# Reading a minibinder interface, mutation by mutation

The target is the gamma subunit of 2-oxoacid:ferredoxin oxidoreductase. Its binding site combines an exposed strand edge, a neighboring helical surface and flanking loops.

Target sequence: MSDLNVLFAGFGGQGILFSGKVMAYAALMEGKELSWLPSYGPEMRGGTASCSVCISDKAIGSPLVVNPDVLVVMNLPSLEKFENDVVPGGLILIDSSIVHKKVARTDVRVVYVDASRIAEENGLKGAANMVMLGRLFKETGFCSAENLDLGLQKSIPARKANLLESNRKAIALGTES

Starting minibinder, 63 residues: MKEKILYDDGKWKAILYEYEDDGEITGAIYMKKSKGKFKEKFENKSDVDIFDYLIDLFEKAIN

Predicted complex (target, then binder):
């Protein structure tokens, strides 16, 4: 059984929990075992929001720190908090539109994605998190493209079809980035 | 830290954790390793449907 531990982190309002939810639904549609571990800080106080998604049977859902294989970060405080938790040989995806710090670690792979700028330039308000998810999909192949789209569809109310199309485009842009 | 078990049917578990020192709330919704015995409540539901229900349960519990 192949395990994949992903930690999404940023500020509240950047769609961190939504990214984790889309990945979780996609993994379940792929028939994988899942742990989904959200963390809520006070969003109005600028605290870190995070969501750990583990595709494995070992994720018990303890408050214990999980050492992710992949860190997806969308702000500087989250990078500073979590960068050293990533396993050696792991991956860090960073929204370089927001986070200008370079990771000094040489034992991980780092991918800088200009996600917020890409979303803004393409008229995809609020979808930088989906650009980041698209790049994660490219780098890890955590599910089929079909199940990723089905996971997205499940996460979005049917009455918000324009949101579905915007997020589809954002994911595609992230996959191509 | 306070722990509240929101759901446990032998296959799926949902837990809420509250940290009194800073008001942080964390959660865990997960499938148990054994894929244990299904409980009657969700015996004929897909894992996607169960997860959807547990997210709703968790979100209601933090409000």
């Amino acid at each position: 059984m192949s395990d994949l531990n992903v930690l999404f982190a940023g500020f509240g309002g950047q769609g961190i929990l939504f990214s984790g939810k889309v990945m979780a639904y996609a993994a379940l549609m792929e028939g994988k075992e899942l742990s989904w571990l959200p963390s809520y800080g006070p969003e109005m106080r600028g605290g870190t929001a995070s969501c750990s998604v583990c595709i494995s049977d070992k994720a018990i859902g303890s408050p214990l720190v999980v050492n992710p294989d992949v860190l997806v970060v969308m702000n500087l405080p989250s990078l500073e908090k979590f960068e050293n938790d990533v396993v050696p040989g792991g991956l860090i995806l960073i929204d370089s539109s927001i986070v200008h710090k370079k990771v000094a670690r040489t034992d991980v792979r780092v991918v800088y994605v200009d996600a917020s700028r890409i979303a803004e330039e393409n008229g995809l308000k609020g979808a930088a998190n989906m650009v980041m998810l698209g790049r994660l999909f490219k780098e890890t192949g955590f599910c089929s493209a079909e199940n990723l789209d089905l996971g997205l569809q499940k996460s979005i109310p049917a009455r918000k079809a324009n949101l579905l199309e915007s997020n589809r485009k954002a994911i595609a842009l992230g996959t191509e980035s | 830290m306070k722990e509240k078990i929101l759901y446990d049917d032998g296959k799926w578990k949902a837990i809420l954790y509250e940290y009194e020192d800073d008001g942080e709330i964390t959660g865990a919704i997960y499938m148990k390793k054994s894929k244990g015995k299904f409980k009657e409540k969700f015996e004929n539901k897909s894992d996607v449907d169960i997860f959807d229900y547990l997210i709703d349960l968790f979100e209601k519990a933090i409000n």

All structures here are computed, and every statement about binding is a prediction from a modeled interface rather than a measurement.

The binder's third strand pairs with the target strand running from L34 to Y40, while its helix lies against target residues including K21, Y25 and L28. Each trial mutates the baseline, the best binder so far. Residues belong to the binder unless identified as the target's.

## 1. Y30N and K33R

What follows from Y30N in the third strand and K33R in the loop beyond it?

Predicted affinity falls, so the starting design remains the baseline. Y30 rests against target S35 and I60, which the smaller asparagine only grazes. R33 adds a salt bridge to target E33 and a hydrogen bond to the backbone of target G31, apparently too little to replace the ring.

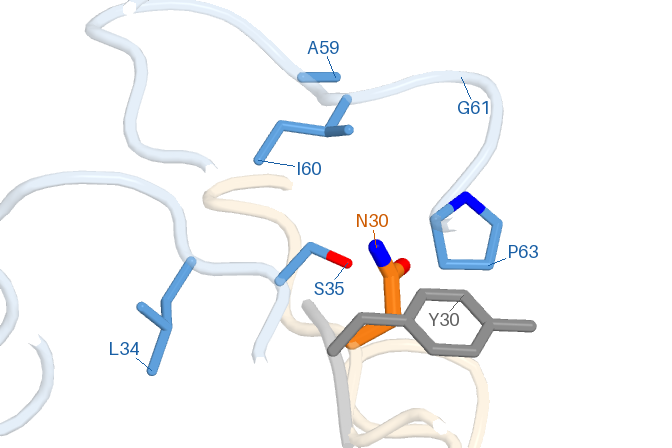
Y30N near target S35, I60 and P63, with the old side chain gray, the new one orange and target residues blue. Only one of the repeated predictions is pictured each time, with dashes for its possible hydrogen bonds; the discussion ignores those that don't recur across predictions.

## 2. Y30R, D47G and V48R

How does the binder fare with Y30R plus the helix mutations D47G and V48R?

Its predicted affinity falls sharply. V48 nestles among target Y25, L28, M29 and K154, whereas neither R48 nor G47 holds a contact. R30 hydrogen-bonds to the backbone of target I60 and G61, but the binder shifts and I25 loses its backbone bond to target Y40. A charge probably suits valine's largely nonpolar patch poorly, and glycine may loosen the helix.

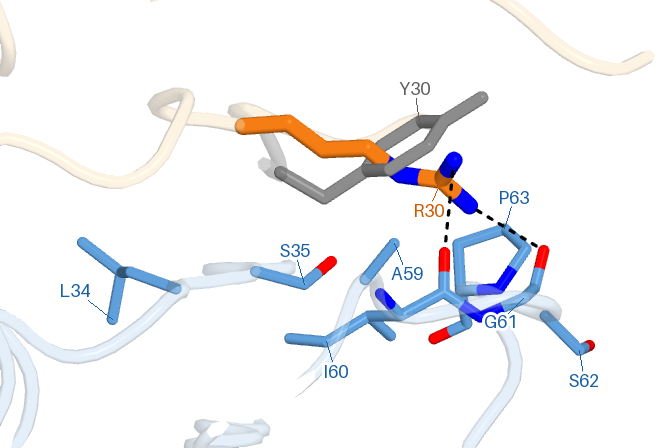
Y30R beside target S35, I60 and G61.

## 3. I55L and F58I

What happens when the helix takes I55L and F58I?

The pair lowers predicted affinity. L55 keeps the contact with target K21 and adds target W36. However, I58 loses phenylalanine's hold on target P38 and Y40, suggesting that this position needs reach as well as hydrophobicity.

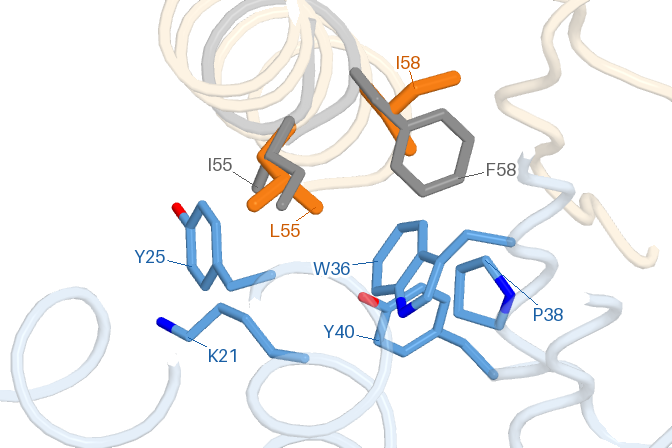
I55L and F58I with target K21, W36, P38 and Y40.

## 4. I29Y and Y30A

Suppose the third strand carries I29Y and Y30A: which way does the prediction move?

Predicted affinity falls. I29 originally lies against target W36 and bonds to its backbone. Now A30 makes that bond and Y29 meets target L37 and P63. The strand seems to slip by one residue into a less favorable pairing.

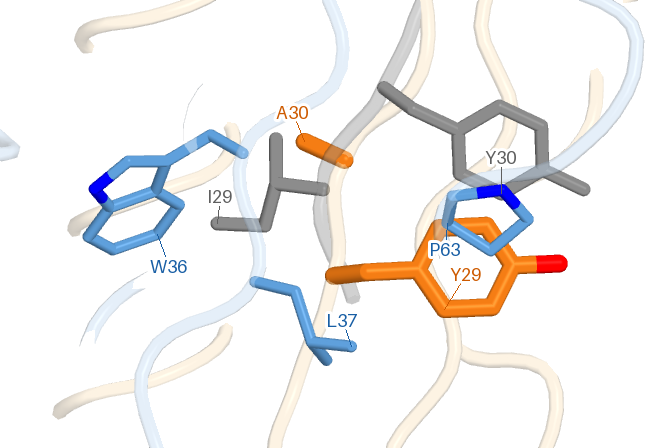
Y30A and I29Y near target W36, L37 and P63, with the old binder overlaid on the new pose.

## 5. M31F and I62D

What is the effect of M31F in the third strand with I62D near the helix end?

A large fall in predicted affinity results. F31 retains methionine's contacts and adds packing against target L28 and L34, while D62 still meets target Y40, so the contacts do not explain the loss. One possibility is that aspartate is a poorer neighbor than isoleucine for that aromatic ring.

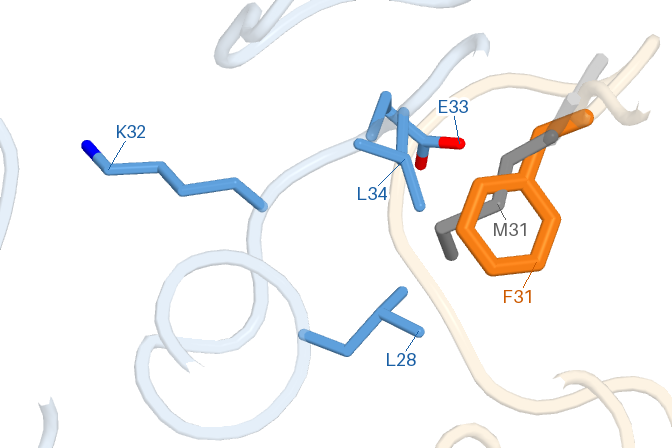
M31F among target L28, E33 and L34.

## 6. V48S and F58I

How do the helix mutations V48S and F58I compare with the baseline?

They bring predicted affinity down. Serine keeps target Y25 and K154 but gives up the nonpolar target residues L28 and M29. I58 again finds no stable partner. Either loss of packing could be responsible.

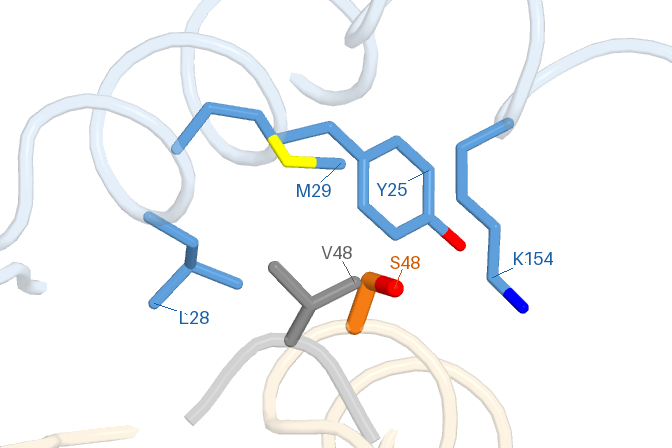
V48S facing target Y25, L28, M29 and K154.

## 7. M31L, D52I and I62W

What comes of combining M31L in the strand with D52I and I62W in the helix?

Predicted affinity falls steeply. All three positions keep their packing partners, but isoleucine cannot reproduce the hydrogen bond from D52 to target Y25. It also removes a negative charge beside target K154. These are plausible costs, though the other mutations may contribute.

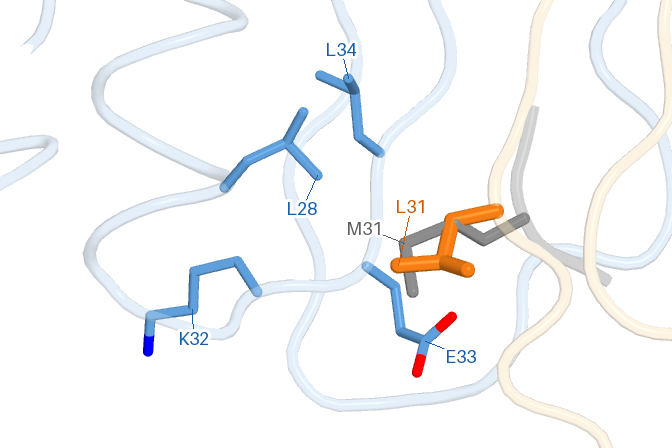
M31L alongside target L28, E33 and L34.

## 8. T26Y, I29M and F51K

Where do the strand mutations T26Y and I29M lead when joined by F51K in the helix?

Predicted affinity drops far below the baseline, and the binder can no longer be placed reliably. F51 normally fills a hydrophobic pocket formed by target A24, Y25, L28, L34 and W36. Burying lysine there is probably costly, although the strand contacts of T26 and I29 are also at stake.

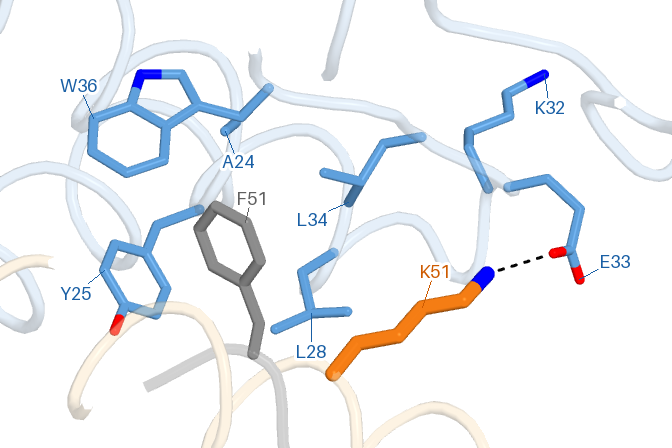
F51K with target A24, Y25, L28, L34 and W36.

## 9. Y17F and F51P

What about Y17F in the second strand together with F51P?

The fall in predicted affinity is large, and the modeled arrangement is too uncertain to yield contacts. Y17F removes only a hydroxyl from a ring that lay against target P63. Proline is the likelier cause, since it removes the pocket-filling ring and tends to disrupt helices.

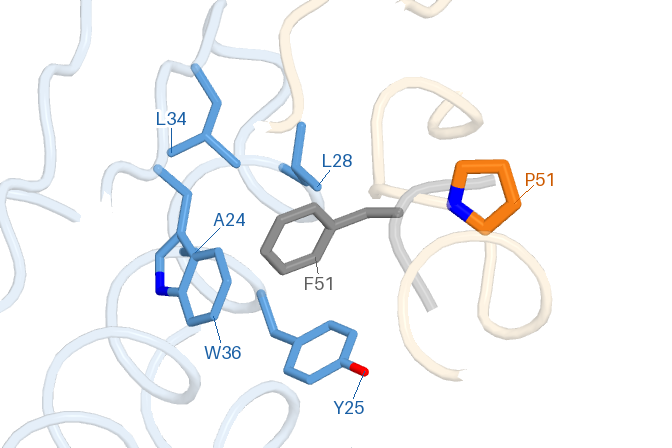
F51P near target Y25, L28 and W36, with the variant overlaid on the earlier design's pose.

## 10. K11Y and E24M

How does the design respond to K11Y in a loop and E24M in the third strand?

Predicted affinity rises, and both mutations enter the baseline. Position 24 trades a hydrogen bond to target S39 for packing against target Y40 and G41. T26 now bonds to target S39, I25 replaces F58 against target Y40, and D52 forms a salt bridge with target K154. Position 11 has no lasting contact in either form, which points toward E24M without isolating it.

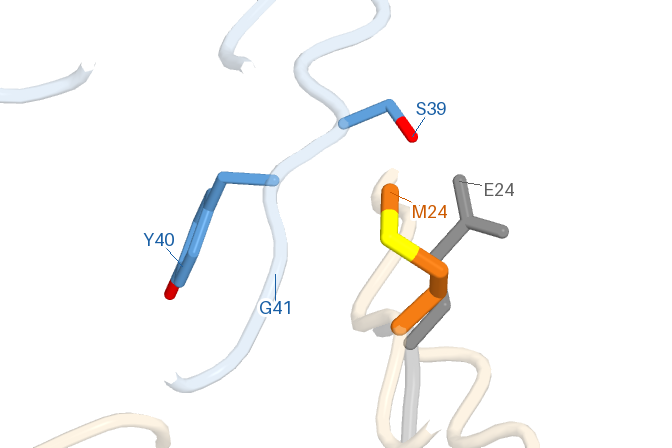
E24M next to target S39, Y40 and G41.

## 11. K32N, S34V and V48W

What do the loop mutations K32N and S34V do alongside V48W?

Together they lower predicted affinity. Tryptophan reaches target L150 but loses valine's contact with target L28, so extra bulk may fit this patch less well. N32 remains peripheral, and V34 loses serine's faint contact with target E33 and A59.

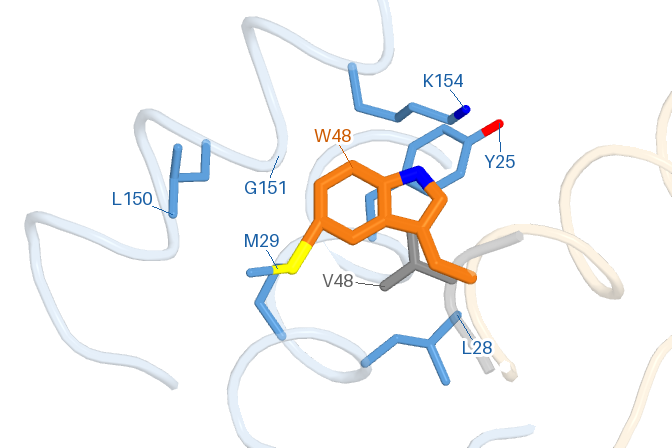
V48W amid target Y25, L28, M29, L150 and K154.

## 12. Y30Q and K32I

How does Y30Q work out with K32I in the adjoining loop?

Predicted affinity falls. In this baseline Y30 lies against target S35 and P63, and glutamine keeps only the former. I32 merely brushes target I60. The recently gained I25 packing and T26 hydrogen bond also disappear, so the tyrosine may help seat the whole strand.

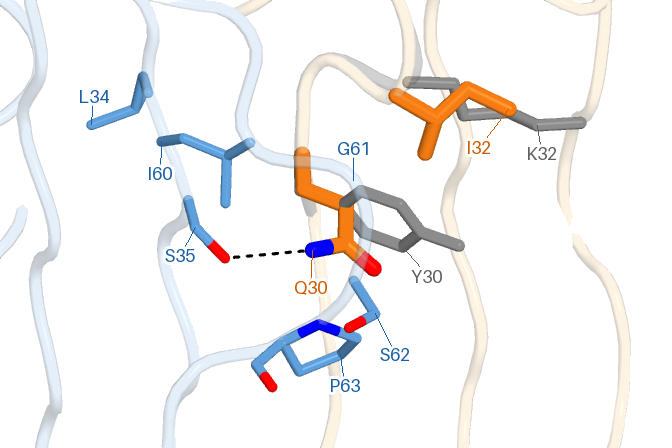
Y30Q and K32I near target S35, I60 and P63.

## 13. D8E, D22T and M24L

What results from D8E in the first strand, D22T in a loop and M24L?

Predicted affinity rises, making this the new baseline. The mutated positions offer little explanation: E8 has no stable contact, T22 skims target P42, and L24 touches target Y40 and G41 more lightly than methionine did. Elsewhere, K35 gains a salt bridge to target E33, which may help, although D52 loses its bridge to target K154.

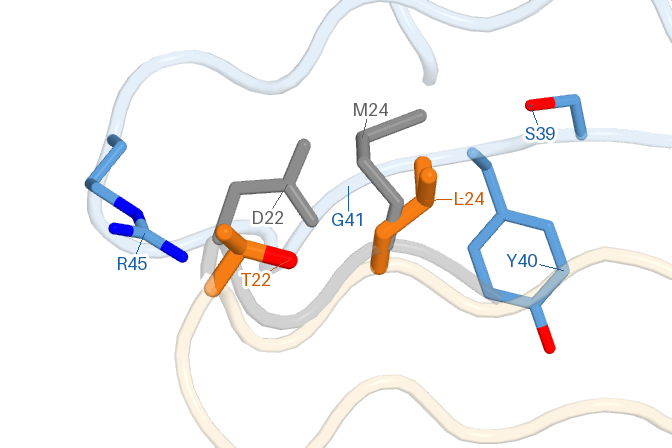
M24L and D22T with target S39, Y40, G41 and R45.

## 14. Y11K, T22D and K33N

What if the loop reversions Y11K and T22D accompany K33N?

Predicted affinity falls a long way. K33 had rested against target A59 and G61, while Y11 and T22 made glancing contacts. None of their replacements engages the target steadily, and the bridge from K35 to target E33 is lost. Weaker anchoring of the loops is a reasonable inference.

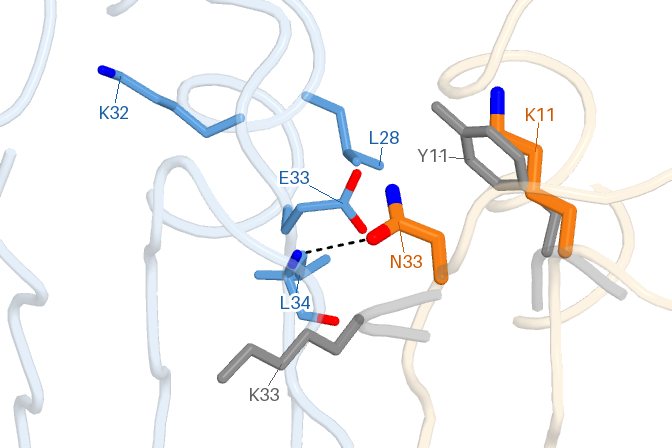
K33N and Y11K near target L28, K32, E33 and L34, with the old binder superposed on the new pose.

## 15. I25L and K35E

Which way do I25L in the third strand and K35E in the following loop take the design?

They send predicted affinity sharply down. L25 preserves both the backbone bond and the packing with target Y40. K35E looks more responsible, because it replaces the positive partner of target E33 with a like charge and removes their salt bridge.

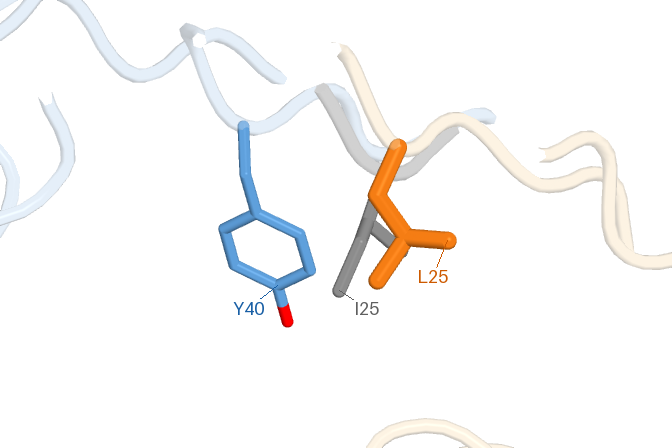
I25L beside target Y40.

## 16. A28Y and K33I

How does the binder do with A28Y in the third strand and K33I?

Predicted affinity falls substantially. Tyrosine lies against target L37, P63 and L64, where alanine made only light contact with the target strand. Yet I33 loses target A59 and G61, and K35 again loses its salt bridge. The loop losses may outweigh the added packing, or the ring itself may fit awkwardly.

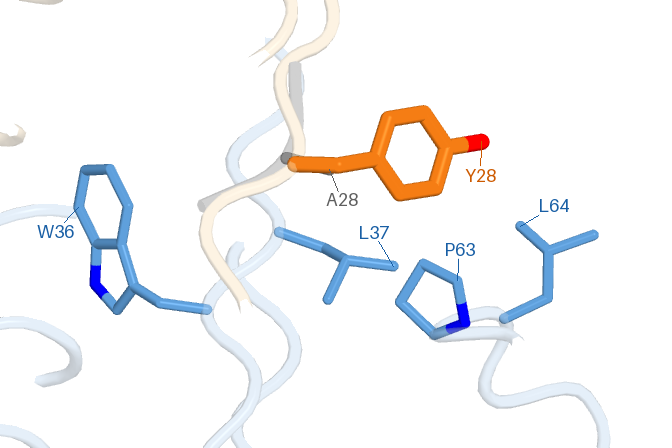
A28Y with target W36, L37, P63 and L64.

## 17. K35E, F51M and E59Q

What happens when K35E is joined by the helix mutations F51M and E59Q?

There is a steep fall in predicted affinity. The salt bridges from K35 to target E33 and from E59 to target K21 both vanish. Methionine covers only part of phenylalanine's pocket, missing target A24 and L34. The costs of lost charge pairing and lost packing cannot be separated here.

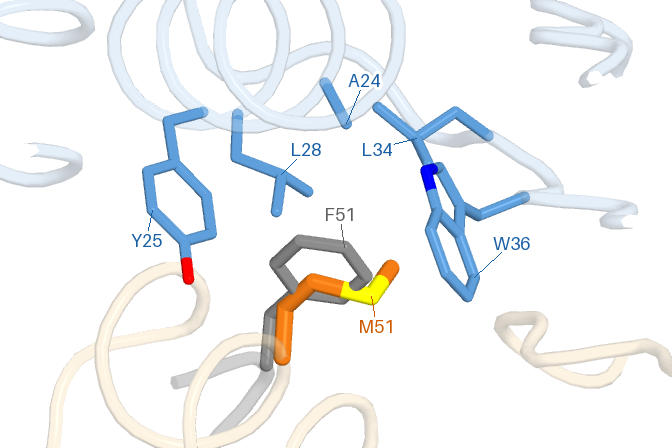
F51M among target A24, Y25, L28, L34 and W36.

## What the target wants from a binder

The best design comes from trial 13. It carries D8E, K11Y, D22T and E24L relative to the start, and its predicted affinity is far higher, with a confidently modeled interface.

Final sequence: MKEKILYEDGYWKAILYEYEDTGLITGAIYMKKSKGKFKEKFENKSDVDIFDYLIDLFEKAIN

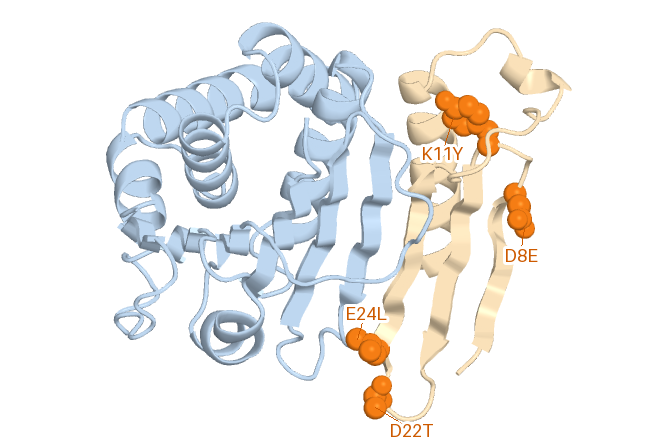
The final complex, with the target pale blue, the binder pale orange and side chains that differ from the start as orange spheres.

The predictions favor a strand whose positions 25, 27, 29 and 31 make backbone bonds with target Y40, P38, W36 and L34, respectively. Since mutations came in groups, side-chain preferences are inferences. Along the strand, they point to an aromatic residue at 30 and a nonpolar one at 24.

On the helix, the favored pattern is phenylalanine at 51 in the hydrophobic pocket, compact valine at 48, an aromatic ring at 58 and isoleucines at 55 and 62. Complementary polar groups surround this core: D49 pairs with target K154, D52 with target Y25 and E59 with target K21. In the loop, lysines are favored at 33, against target A59 and G61, and at 35, opposite target E33.

The predictions argue against charge or proline at 51, polar or bulky residues at 48, removing the rings at 30 and 58, and an acid at 35. They also caution against adding hydrophobic contact at the expense of an existing hydrogen bond or salt bridge.